Interviewer: What kind of surface does the binder cover on this target, the Toprim domain-containing protein from an unclassified Candidatus Bathyarchaeota archaeon?

Designer: Mostly helix, crowded with arginines. Acidic residues sit among them, a few greasy side chains lie between, and a strand and loops form one edge. The binder is an antibody Fv, so its loops have to answer positive charge, negative charge and grease within a small area. Everything here, structures and outcomes alike, is computational prediction; no assay stands behind it.

Interviewer: Here are the sequences, numbered straight along each chain, with HC and LC marking the binder's heavy and light chains.
Target: MGVPIIVEGVNDLKALSKLNVRGDIILAKASGKTLLGLLREIEGRSKPEVILLLDFDRRGREWTRLLVENLERDRIKPNITYWRELRNLAGREVKDIEGLSTCVETLKRRVKRA
Starting binder: VH: EVQLQQSGPVLVKPGASVKISCKASGYTFEFLDMHWVRQSNGKSLEWIGRIYPYDGDTSYKHNFKDKASLTVDKSSSTAYMELHSLTSEDSAVYYCARDFFSYWGQGTTLTVSS VL: QAVVTQESALTTSPGETVTLTCRSSTGLEAENNYANWVQEKPDHLFTGLIAGLLRRTPGVPARFSGSLIGDKAALTITGAQTEDEAIYFCALENSDYAVFGGGTKLTVL

Co-folded model of the target and the binder:
Amino acid sequence: MGVPIIVEGVNDLKALSKLNVRGDIILAKASGKTLLGLLREIEGRSKPEVILLLDFDRRGREWTRLLVENLERDRIKPNITYWRELRNLAGREVKDIEGLSTCVETLKRRVKRA
Amino acid sequence: EVQLQQSGPVLVKPGASVKISCKASGYTFEFLDMHWVRQSNGKSLEWIGRIYPYDGDTSYKHNFKDKASLTVDKSSSTAYMELHSLTSEDSAVYYCARDFFSYWGQGTTLTVSS
Amino acid sequence: QAVVTQESALTTSPGETVTLTCRSSTGLEAENNYANWVQEKPDHLFTGLIAGLLRRTPGVPARFSGSLIGDKAALTITGAQTEDEAIYFCALENSDYAVFGGGTKLTVL
């Protein structure tokens, strides 16, 4: 499996599925899941990088802050590049189909392994 | 290798404003809060406020809401605190501290004297 | 607004185990309110010891450990050294605010 993606909940998983993003996707908002449990799931993948696509409400920021603090200690790079690009594309008038395709295809490649 | 480098000491007269900088390096600047804290005459630490560099969201302790203004420049990984309407009671050492107070700047001494 | 309470002073001897405590008036068992521990040494030298999910900051000696005991946070120094003489602050924080305790002056004799 490629680079793991952390998303908030089922709606985010559905959105990624509509973009044909398949791979190791971990839901942060699950019944009974603690932040320590999420951290262990990420560490258990034994990957040098994780993609964070958490919401920027108060809970998502708090979890992102704690994840970043602890993942950097464990030498796992938290990657937010795709969140910035996806958010920018969602807020634009449609003019750059090539840019959208490139961002989505890069994300698909990073979360899948040949 | 996380470093927080603050601007140098400041001597001003009552009523002035000052801007203190905190340049961060060695970590993911955008997704960890930057806190500002002061210590007067070896007293306990007073939390002033925090800023989340990604979106500029701020929170302040109530008594500092009209005293301090926090900003960031993401391109230079630098946080700023502007202090307004200074009085001699604002004389203290001011610190920036990374989220969870894991790393601290060296402090900026502010002296407000007539 | 929470009030964070710490012992004002503790005395220990080299080689002894000492535990500092930190209590919040609103409780520490809020799911995302973890206690952080900060050391202040002379010349205003602040070092984060325990930060983020009760973990030591890189470079902090292993004799320092953080834990939760009931509704109190604890910093334990196992085998205290003379260089551990300092003021120790407990800080509670989340994405909205932070509160410092008054600090514990630890003397090592």
């Amino acid at each position: 499996m490629g680079v793991p993606i952390i998303v908030e909940g089922v709606n985010d998983l559905k959105a990624l599925s509509k973009l044909n993003v398949r791979g190791d996707i971990i839901l942060a908002k699950a019944s009974g899941k603690t932040l320590l449990g999420l951290l262990r799931e990420i560490e258990g993948r034994s990957k040098p990088e994780v993609i964070l696509l958490l919401d920027f409400d108060r809970r998502g920021r708090e979890w992102t802050r704690l994840l970043v603090e602890n993942l950097e200690r464990d030498r796992i790079k938290p990657n937010i590049t795709y969140w910035r690009e996806l958010r920018n594309l969602a807020g634009r008038e449609v003019k750059d189909i090539e840019g959208l395709s490139t961002c989505v295809e890069t994300l698909k490649r990073r979360v899948k392994r040949a | 290798e996380v470093q927080l480098q603050q601007s140098g000491p400041v001597l001003v007269k009552p009523g002035a404003s000052v801007k203190i900088s905190c340049k961060a390096s060695g970590y993911t600047f955008e997704f960890l809060d930057m806190h500002w804290v002061r210590q007067s005459n070896g007293k306990s630490l007073e939390w002033i406020g925090r800023i989340y560099p990604y979106d500029g969201d701020t929170s302040y302790k109530h008594n500092f809401k009209d005293k301090a203004s926090l900003t960031v420049d993401k391109s230079s990984s630098t946080a700023y605190m502007e202090l307004h309407s200074l009085t001699s009671e604002d004389s203290a050492v001011y610190y920036c501290a990374r989220d969870f107070f894991s790393y601290w700047g060296q402090g900026t001494t502010l002296t407000v004297s007539s | 607004q929470a009030v964070v309470t710490q012992e004002s002073a503790l005395t220990t001897s080299p080689g002894e185990t000492v535990t500092l405590t930190c209590r919040s008036s609103t409780g520490l068992e809020a799911e995302n309110n973890y206690a952080n521990w900060v050391q202040e040494k002379p010349d205003h030298l602040f070092t984060g010891l325990i930060a983020g999910l009760l973990r030591r900051t890189p470079g902090v000696p292993a004799r320092f450990s953080g834990s939760l005991i009931g509704d109190k946070a604890a910093l334990t120094i196992t085998g205290a050294q003379t260089e551990d003489e300092a003021i120790y602050f407990c800080a509670l924080e989340n994405s909205d605010y932070a509160v410092f305790g008054g600090g514990t002056k630890l003397t090592v004799l």
The first step pairs LC Leu53Gly with LC Ser95Asp. What happens?

Designer: Predicted affinity is lower, so the start remains the running best. LC Leu53, in CDR-L2, packs on the target's Leu35, Leu36, Leu66 and Asn70, while LC Ser95, in CDR-L3, rests against target Glu62. The model gives no reliable placement for the double mutant, so its new contacts can't be read. Glycine has no side chain to fill that greasy patch, which may contribute, but the pair doesn't separate the two effects.

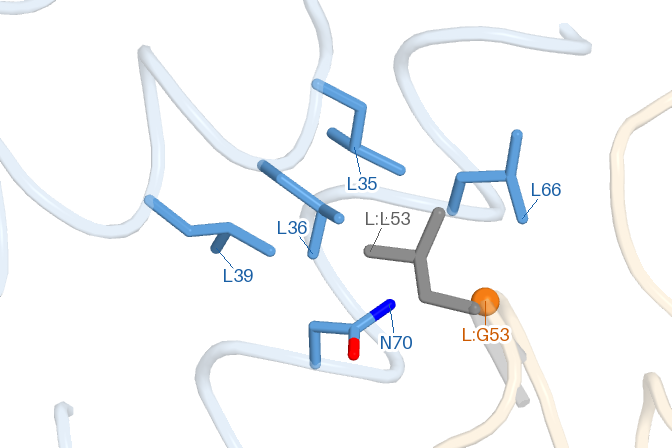
Close-up of LC Leu53Gly, with the old side chain gray, the new one orange, and the target's Leu35, Leu36, Leu39, Leu66 and Asn70 blue. Only one of the repeated predictions is pictured each time, with dashes for its possible hydrogen bonds; the text goes by what most predictions agree on, which may be fewer bonds.

Interviewer: Next, HC Asp57Ser together with HC Asp99Glu?

Designer: This pair is expected to hurt badly, and neither mutation is kept. HC Asp57, in CDR-H2, forms a salt bridge with target Arg61; HC Asp99, in CDR-H3, packs on target Arg65 and forms a salt bridge with it. No dependable pose emerges for the variant. Serine carries no charge to hold Arg61, a plausible part of the loss. Glutamate keeps the charge at 99 but is longer, and its own share is unknown.

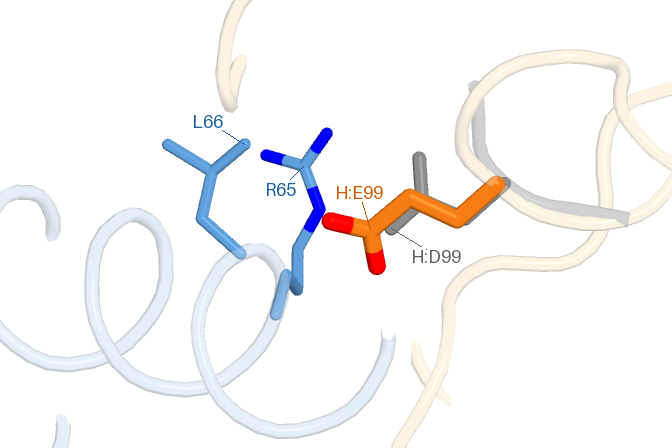
Close-up of HC Asp99Glu, laid onto the earlier design's pose, with the target's Arg65 and Leu66.

Interviewer: What about LC Ser95Asp by itself?

Designer: It comes out far behind in the prediction, and the running best stands. Here the mutation is alone, so the drop belongs to it. LC Ser95 packs on target Glu62; where the aspartate would settle is unclear from the model. Serine is small and uncharged, and the likely inference is that this spot tolerates a bulkier, charged group poorly.

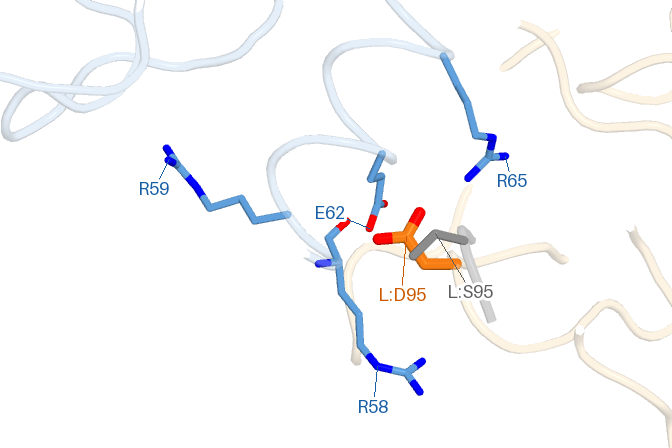
Close-up of LC Ser95Asp, laid onto the earlier design's pose, with the target's Arg58, Arg59, Glu62 and Arg65.

Interviewer: And LC Leu53Met with LC Ser95Arg?

Designer: The predicted effect is strongly negative, so both are dropped. LC Leu53 gives up its place against target Leu35, Leu36, Leu66 and Asn70, and LC Ser95 its place against Glu62, with no trustworthy contacts to show for either replacement. Arginine is again larger than serine and charged, and it would join a neighborhood already rich in target arginines. That may be the trouble, though the methionine could share the blame.

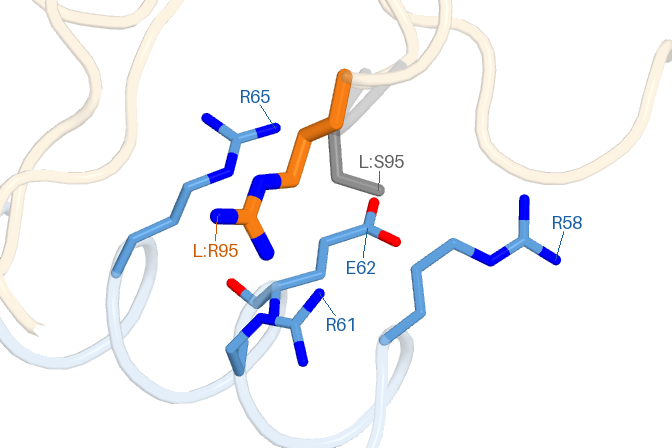
Close-up of LC Ser95Arg, with the target's Arg58, Arg61, Glu62 and Arg65.

Interviewer: Now HC Asp33Tyr with LC Glu93Gln?

Designer: Predicted affinity is higher, and both mutations are carried forward into a new running best. HC Asp33, in CDR-H1, packs on target Arg65 and pairs with it in a salt bridge; HC Tyr33 instead packs on both Arg61 and Arg65. In CDR-L3, LC Glu93 has its own salt bridge with Arg65, whereas LC Gln93 merely comes near it. An aromatic ring can pack well against arginines, which may repay the lost charge pairs. The prediction credits the pair, not either half.

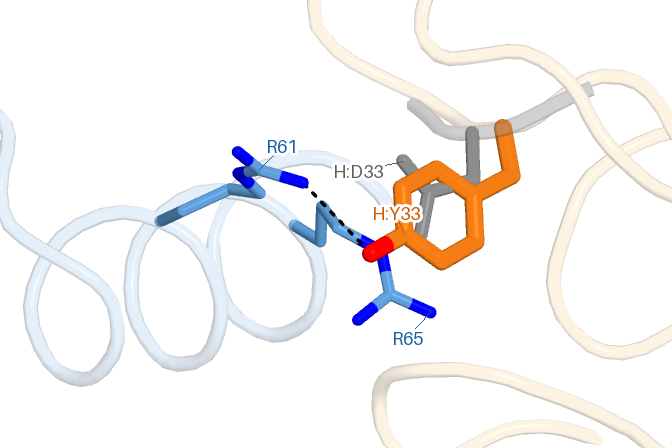
Close-up of HC Asp33Tyr, with the target's Arg61 and Arg65.

Interviewer: On that design, HC Asp55Arg and LC Tyr34Gln?

Designer: Together they are predicted to destabilize the complex severely, and they go no further. HC Asp55, in CDR-H2, forms a salt bridge with target Arg61 in the running best, and LC Tyr34, in CDR-L1, packs on target Leu66. The variant's arrangement is too uncertain to describe. Arginine at 55 would set positive charge against positive Arg61, a reasonable suspect, but the glutamine isn't cleared.

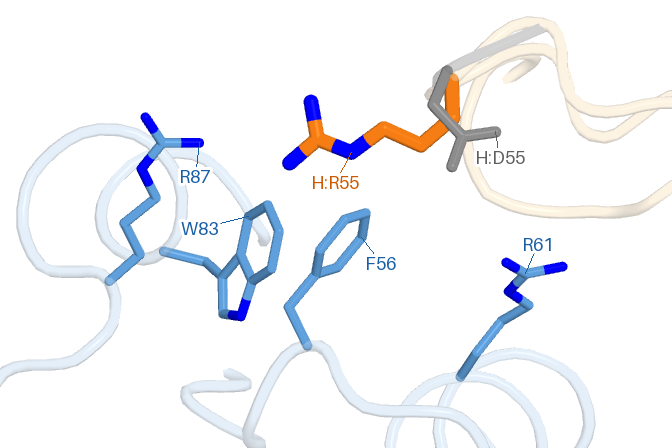
Close-up of HC Asp55Arg, laid onto the earlier design's pose, with the target's Phe56, Arg61, Trp83 and Arg87.

Interviewer: LC Arg55Ser?

Designer: It is predicted to make almost no difference, so the running best keeps its arginine. LC Arg55, in CDR-L2, packs on target Leu39 and Asn70, hydrogen-bonds to Asn70, and forms salt bridges with Glu43 and Asp74, but it also sits close to the like-charged Arg73. LC Ser55 keeps the hydrogen bond to Asn70 and packs on Arg73. Losing the salt bridges may be balanced by removing the clash of like charges. Elsewhere, HC Thr28 gains packing on Ile80 and HC Leu32 loses its packing on Glu69.

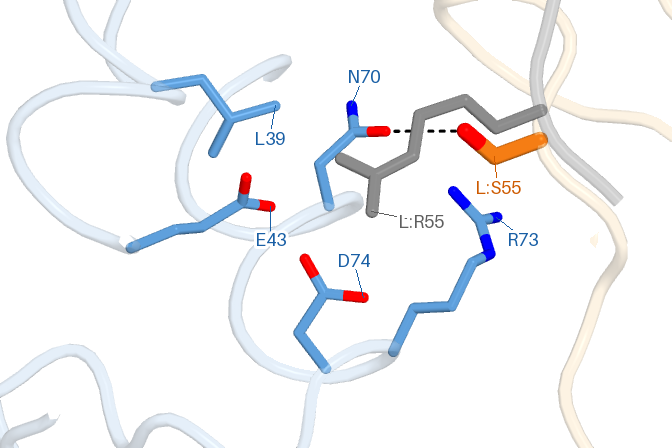
Close-up of LC Arg55Ser, with the target's Leu39, Glu43, Asn70, Arg73 and Asp74.

Interviewer: Then HC Tyr54Glu with LC Gly52Ser?

Designer: The pair comes out ahead in the prediction and becomes the running best, with both mutations retained. HC Tyr54, in CDR-H2, packs on target Phe56 and Trp83; HC Glu54 stays against Trp83, reaches Arg87 and forms a salt bridge with it. In CDR-L2, LC Gly52 only skirts Leu66 and Asn70, while LC Ser52 hydrogen-bonds to Asn70 and, through its backbone, to Arg73. There is a cost: LC Leu53 loses packing on Leu66, and LC Arg55 loses its Glu43 salt bridge and its packing on Asn70. A negative charge facing Arg87 probably helps, but the serine came along with it.

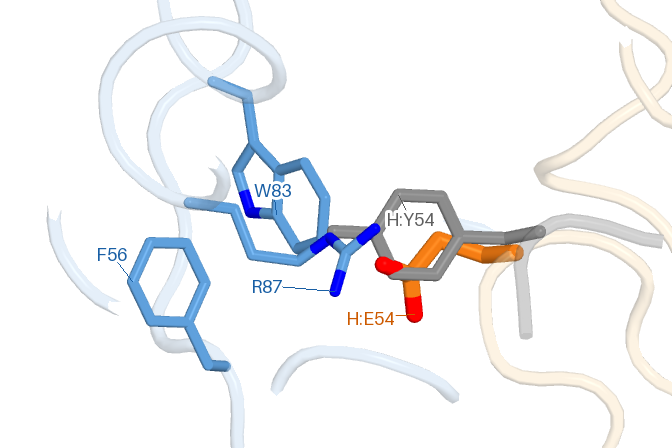
Close-up of HC Tyr54Glu, with the target's Phe56, Trp83 and Arg87.

Interviewer: HC Leu32Ile with LC Ser95Glu?

Designer: Predicted affinity is much lower, and neither is adopted. HC Leu32, in CDR-H1, packs on target Arg65, Val68 and Glu69; HC Ile32 keeps only Val68. LC Ser95 lies near Arg58, Glu62 and Arg65 without firm contact, whereas LC Glu95 packs on Arg58 and gains a salt bridge with it, but sits close to like-charged Glu62. That new salt bridge evidently doesn't rescue the design. Packing also disappears between HC Phe31 and Thr64 and between HC Glu54 and Trp83, so the damage may reach beyond the mutated sites.

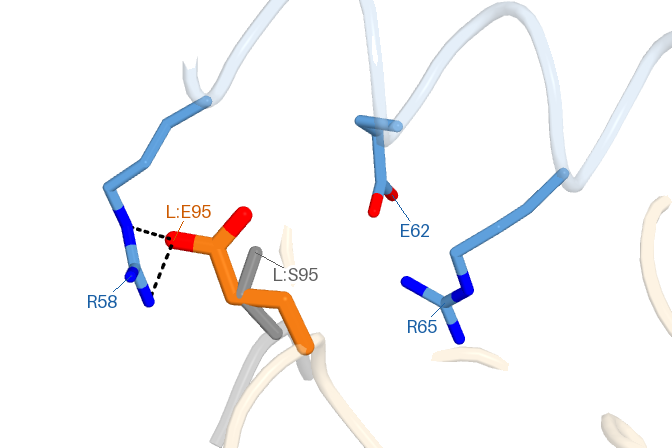
Close-up of LC Ser95Glu, with the target's Arg58, Glu62 and Arg65.

Interviewer: HC Leu32Ile again, this time with HC Arg98Tyr?

Designer: This is expected to hurt a great deal, and the running best is unchanged. HC Arg98, in CDR-H3, holds target Glu69 and Glu72 through salt bridges, and HC Leu32 packs beside them. The mutant's contacts can't be resolved with confidence. Tyrosine has no positive charge to offer those acids, a likely factor, though the isoleucine also changes.

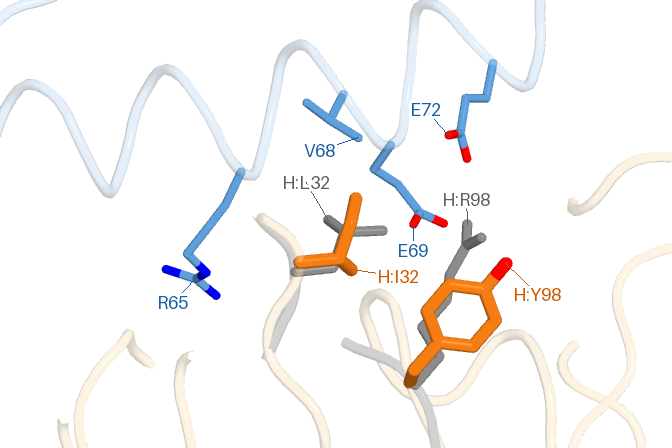
Close-up of HC Leu32Ile and HC Arg98Tyr, laid onto the earlier design's pose, with the target's Arg65, Val68, Glu69 and Glu72.

Interviewer: HC Asp99Tyr and LC Glu31Thr?

Designer: The predicted effect is negative, and large, so both are left out. HC Asp99 forms a salt bridge with target Arg65, which an uncharged tyrosine can't replace; that is the probable weak point. LC Glu31, in CDR-L1, has no lasting contact with the target. The model can't place the variant well enough to say more. Tyrosine packing on Arg65 from HC position 33 evidently doesn't mean tyrosine suits position 99.

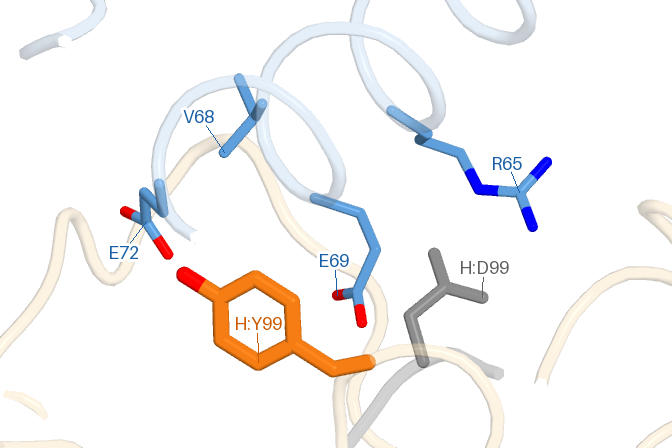
Close-up of HC Asp99Tyr, laid onto the earlier design's pose, with the target's Arg65, Val68, Glu69 and Glu72.

Interviewer: HC Tyr27Lys with LC Glu31Lys?

Designer: The design falls far behind in the prediction, and the running best holds. The contacts don't explain it. HC Tyr27, in CDR-H1, only grazes target Glu72, and LC Glu31 has no steady partner. A lysine near Glu72 might look attractive on charge alone, yet no convincing pose supports that idea.

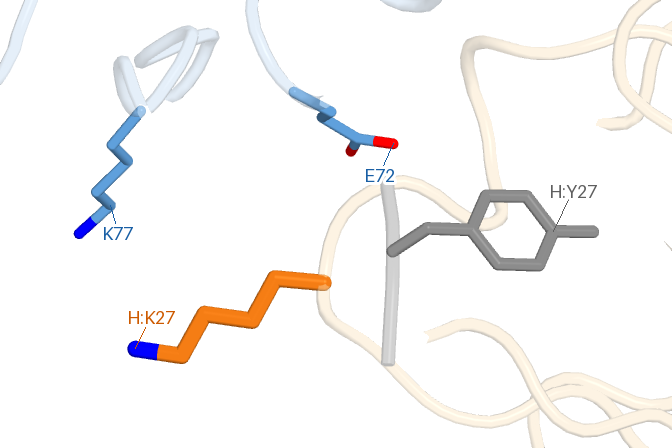
Close-up of HC Tyr27Lys, laid onto the earlier design's pose, with the target's Glu72 and Lys77.

Interviewer: HC Phe31Met?

Designer: This one is predicted to stabilize the complex, and HC Met31 joins the running best. As a single mutation, it earns the gain itself. Both side chains, in CDR-H1, pack on target Thr64, Ile80 and Trp83, so the direct contacts barely distinguish them; methionine's slimmer, more flexible greasy chain may simply fit better. Nearby, HC Glu30 gains packing on Ile80 and LC Ser52 a hydrogen bond to Glu69. Against that, HC Leu32 loses packing on Glu69, HC Ser102 its hydrogen bond to Glu69, and LC Ala51 a backbone hydrogen bond to Arg73.

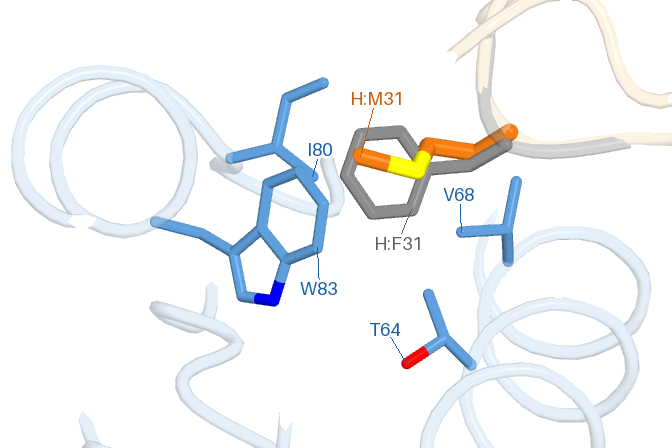
Close-up of HC Phe31Met, with the target's Thr64, Val68, Ile80 and Trp83.

Interviewer: HC Tyr27Gly?

Designer: Predicted affinity is lower, and the tyrosine stays. At the site itself little changes: either residue only just approaches target Glu72. Elsewhere the changes are mixed. LC Ser52 loses its hydrogen bond to Glu69 and LC Arg55 its packing on Arg73, while HC Thr28 gains packing on Val68 and HC Ser102 a hydrogen bond to Glu69. These contacts give no clear reason for the drop.

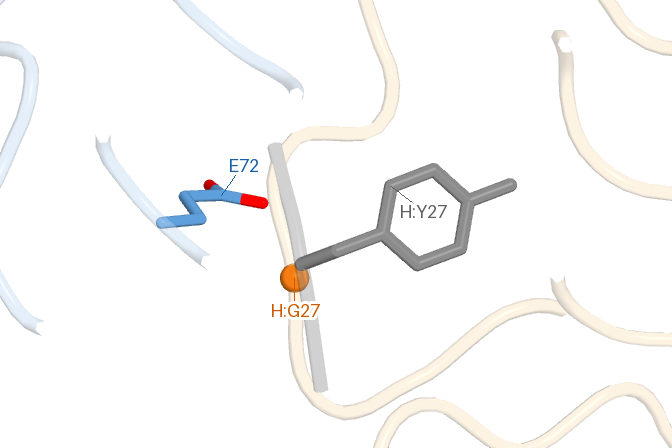
Close-up of HC Tyr27Gly, with the target's Glu72.

Interviewer: HC Tyr33Ser with LC Ser95Asp?

Designer: The pair comes out behind in the prediction, so neither enters the running best. HC Tyr33 packs on target Arg65; HC Ser33 hardly reaches it. LC Ser95 hydrogen-bonds to Arg58 and Glu62, while LC Asp95 forms salt bridges with Arg58, Arg61 and Arg65. Other polar contacts appear too, including a salt bridge from LC Asp96 to Arg61, though LC Ser52 loses its hydrogen bond to Glu69. The added charge pairs seemingly don't repay what is lost, perhaps including the aromatic packing at 33.

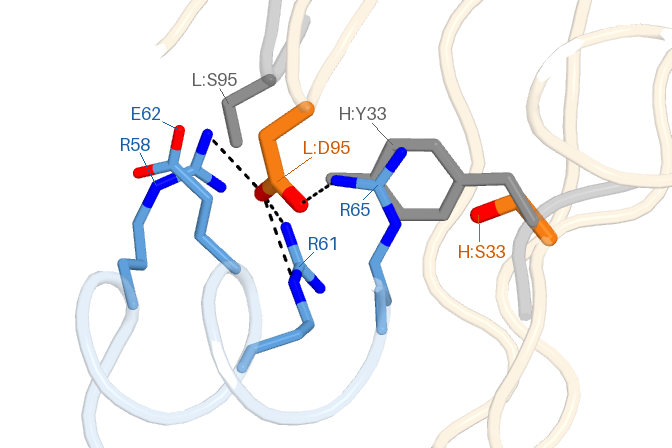
Close-up of LC Ser95Asp and HC Tyr33Ser, with the target's Arg58, Arg61, Glu62 and Arg65.

Interviewer: Which design stands at the end, and what does it carry?

Designer: The overall best is the start plus HC Asp33Tyr, LC Glu93Gln, HC Tyr54Glu, LC Gly52Ser and HC Phe31Met. Its predicted affinity is far higher than the starting design's, and its modelled interface is confident.
Final binder: VH: EVQLQQSGPVLVKPGASVKISCKASGYTFEMLYMHWVRQSNGKSLEWIGRIYPEDGDTSYKHNFKDKASLTVDKSSSTAYMELHSLTSEDSAVYYCARDFFSYWGQGTTLTVSS VL: QAVVTQESALTTSPGETVTLTCRSSTGLEAENNYANWVQEKPDHLFTGLIASLLRRTPGVPARFSGSLIGDKAALTITGAQTEDEAIYFCALQNSDYAVFGGGTKLTVL

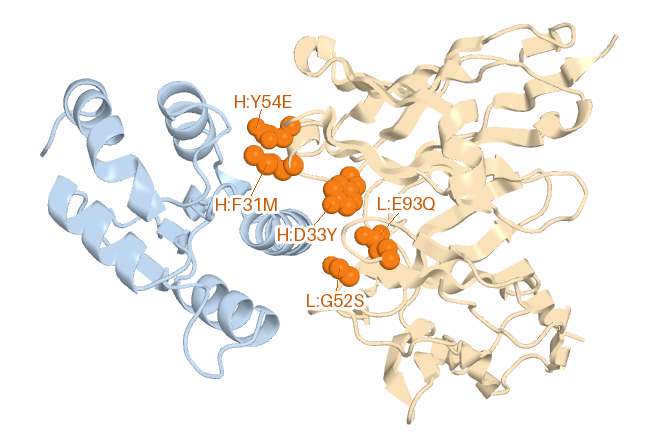
The whole final complex, target pale blue and binder pale orange, with the side chains that differ from the start as orange spheres.

Interviewer: So what does this target want from a binder?

Designer: The predictions favor matching its charges without crowding it. Acidic side chains suit the arginines: HC Asp57 faces Arg61, HC Asp99 faces Arg65, and HC Glu54 faces Arg87. Position 99 looks demanding, since glutamate and tyrosine both fail there, though each was tested with a partner. HC Arg98 answers the acidic Glu69, and replacing it looks risky.

Grease matters as well. HC Met31 is favored over phenylalanine against Thr64, Ile80 and Trp83. HC Leu32 and LC Leu53 look worth keeping, but their replacements were never tested alone. An aromatic at HC 33 is favored beside Arg65, with the same caution.

In CDR-L2, LC Ser52 adds polar contacts within a favorable pair, while LC Arg55 appears replaceable by serine. LC Ser95 should stay small and uncharged: aspartate fails alone, and every larger, charged replacement sits in a losing design, even where new salt bridges form. HC Tyr27 is best left alone too, for reasons the contacts don't reveal. The broader lesson is that an extra salt bridge is not automatically a predicted gain.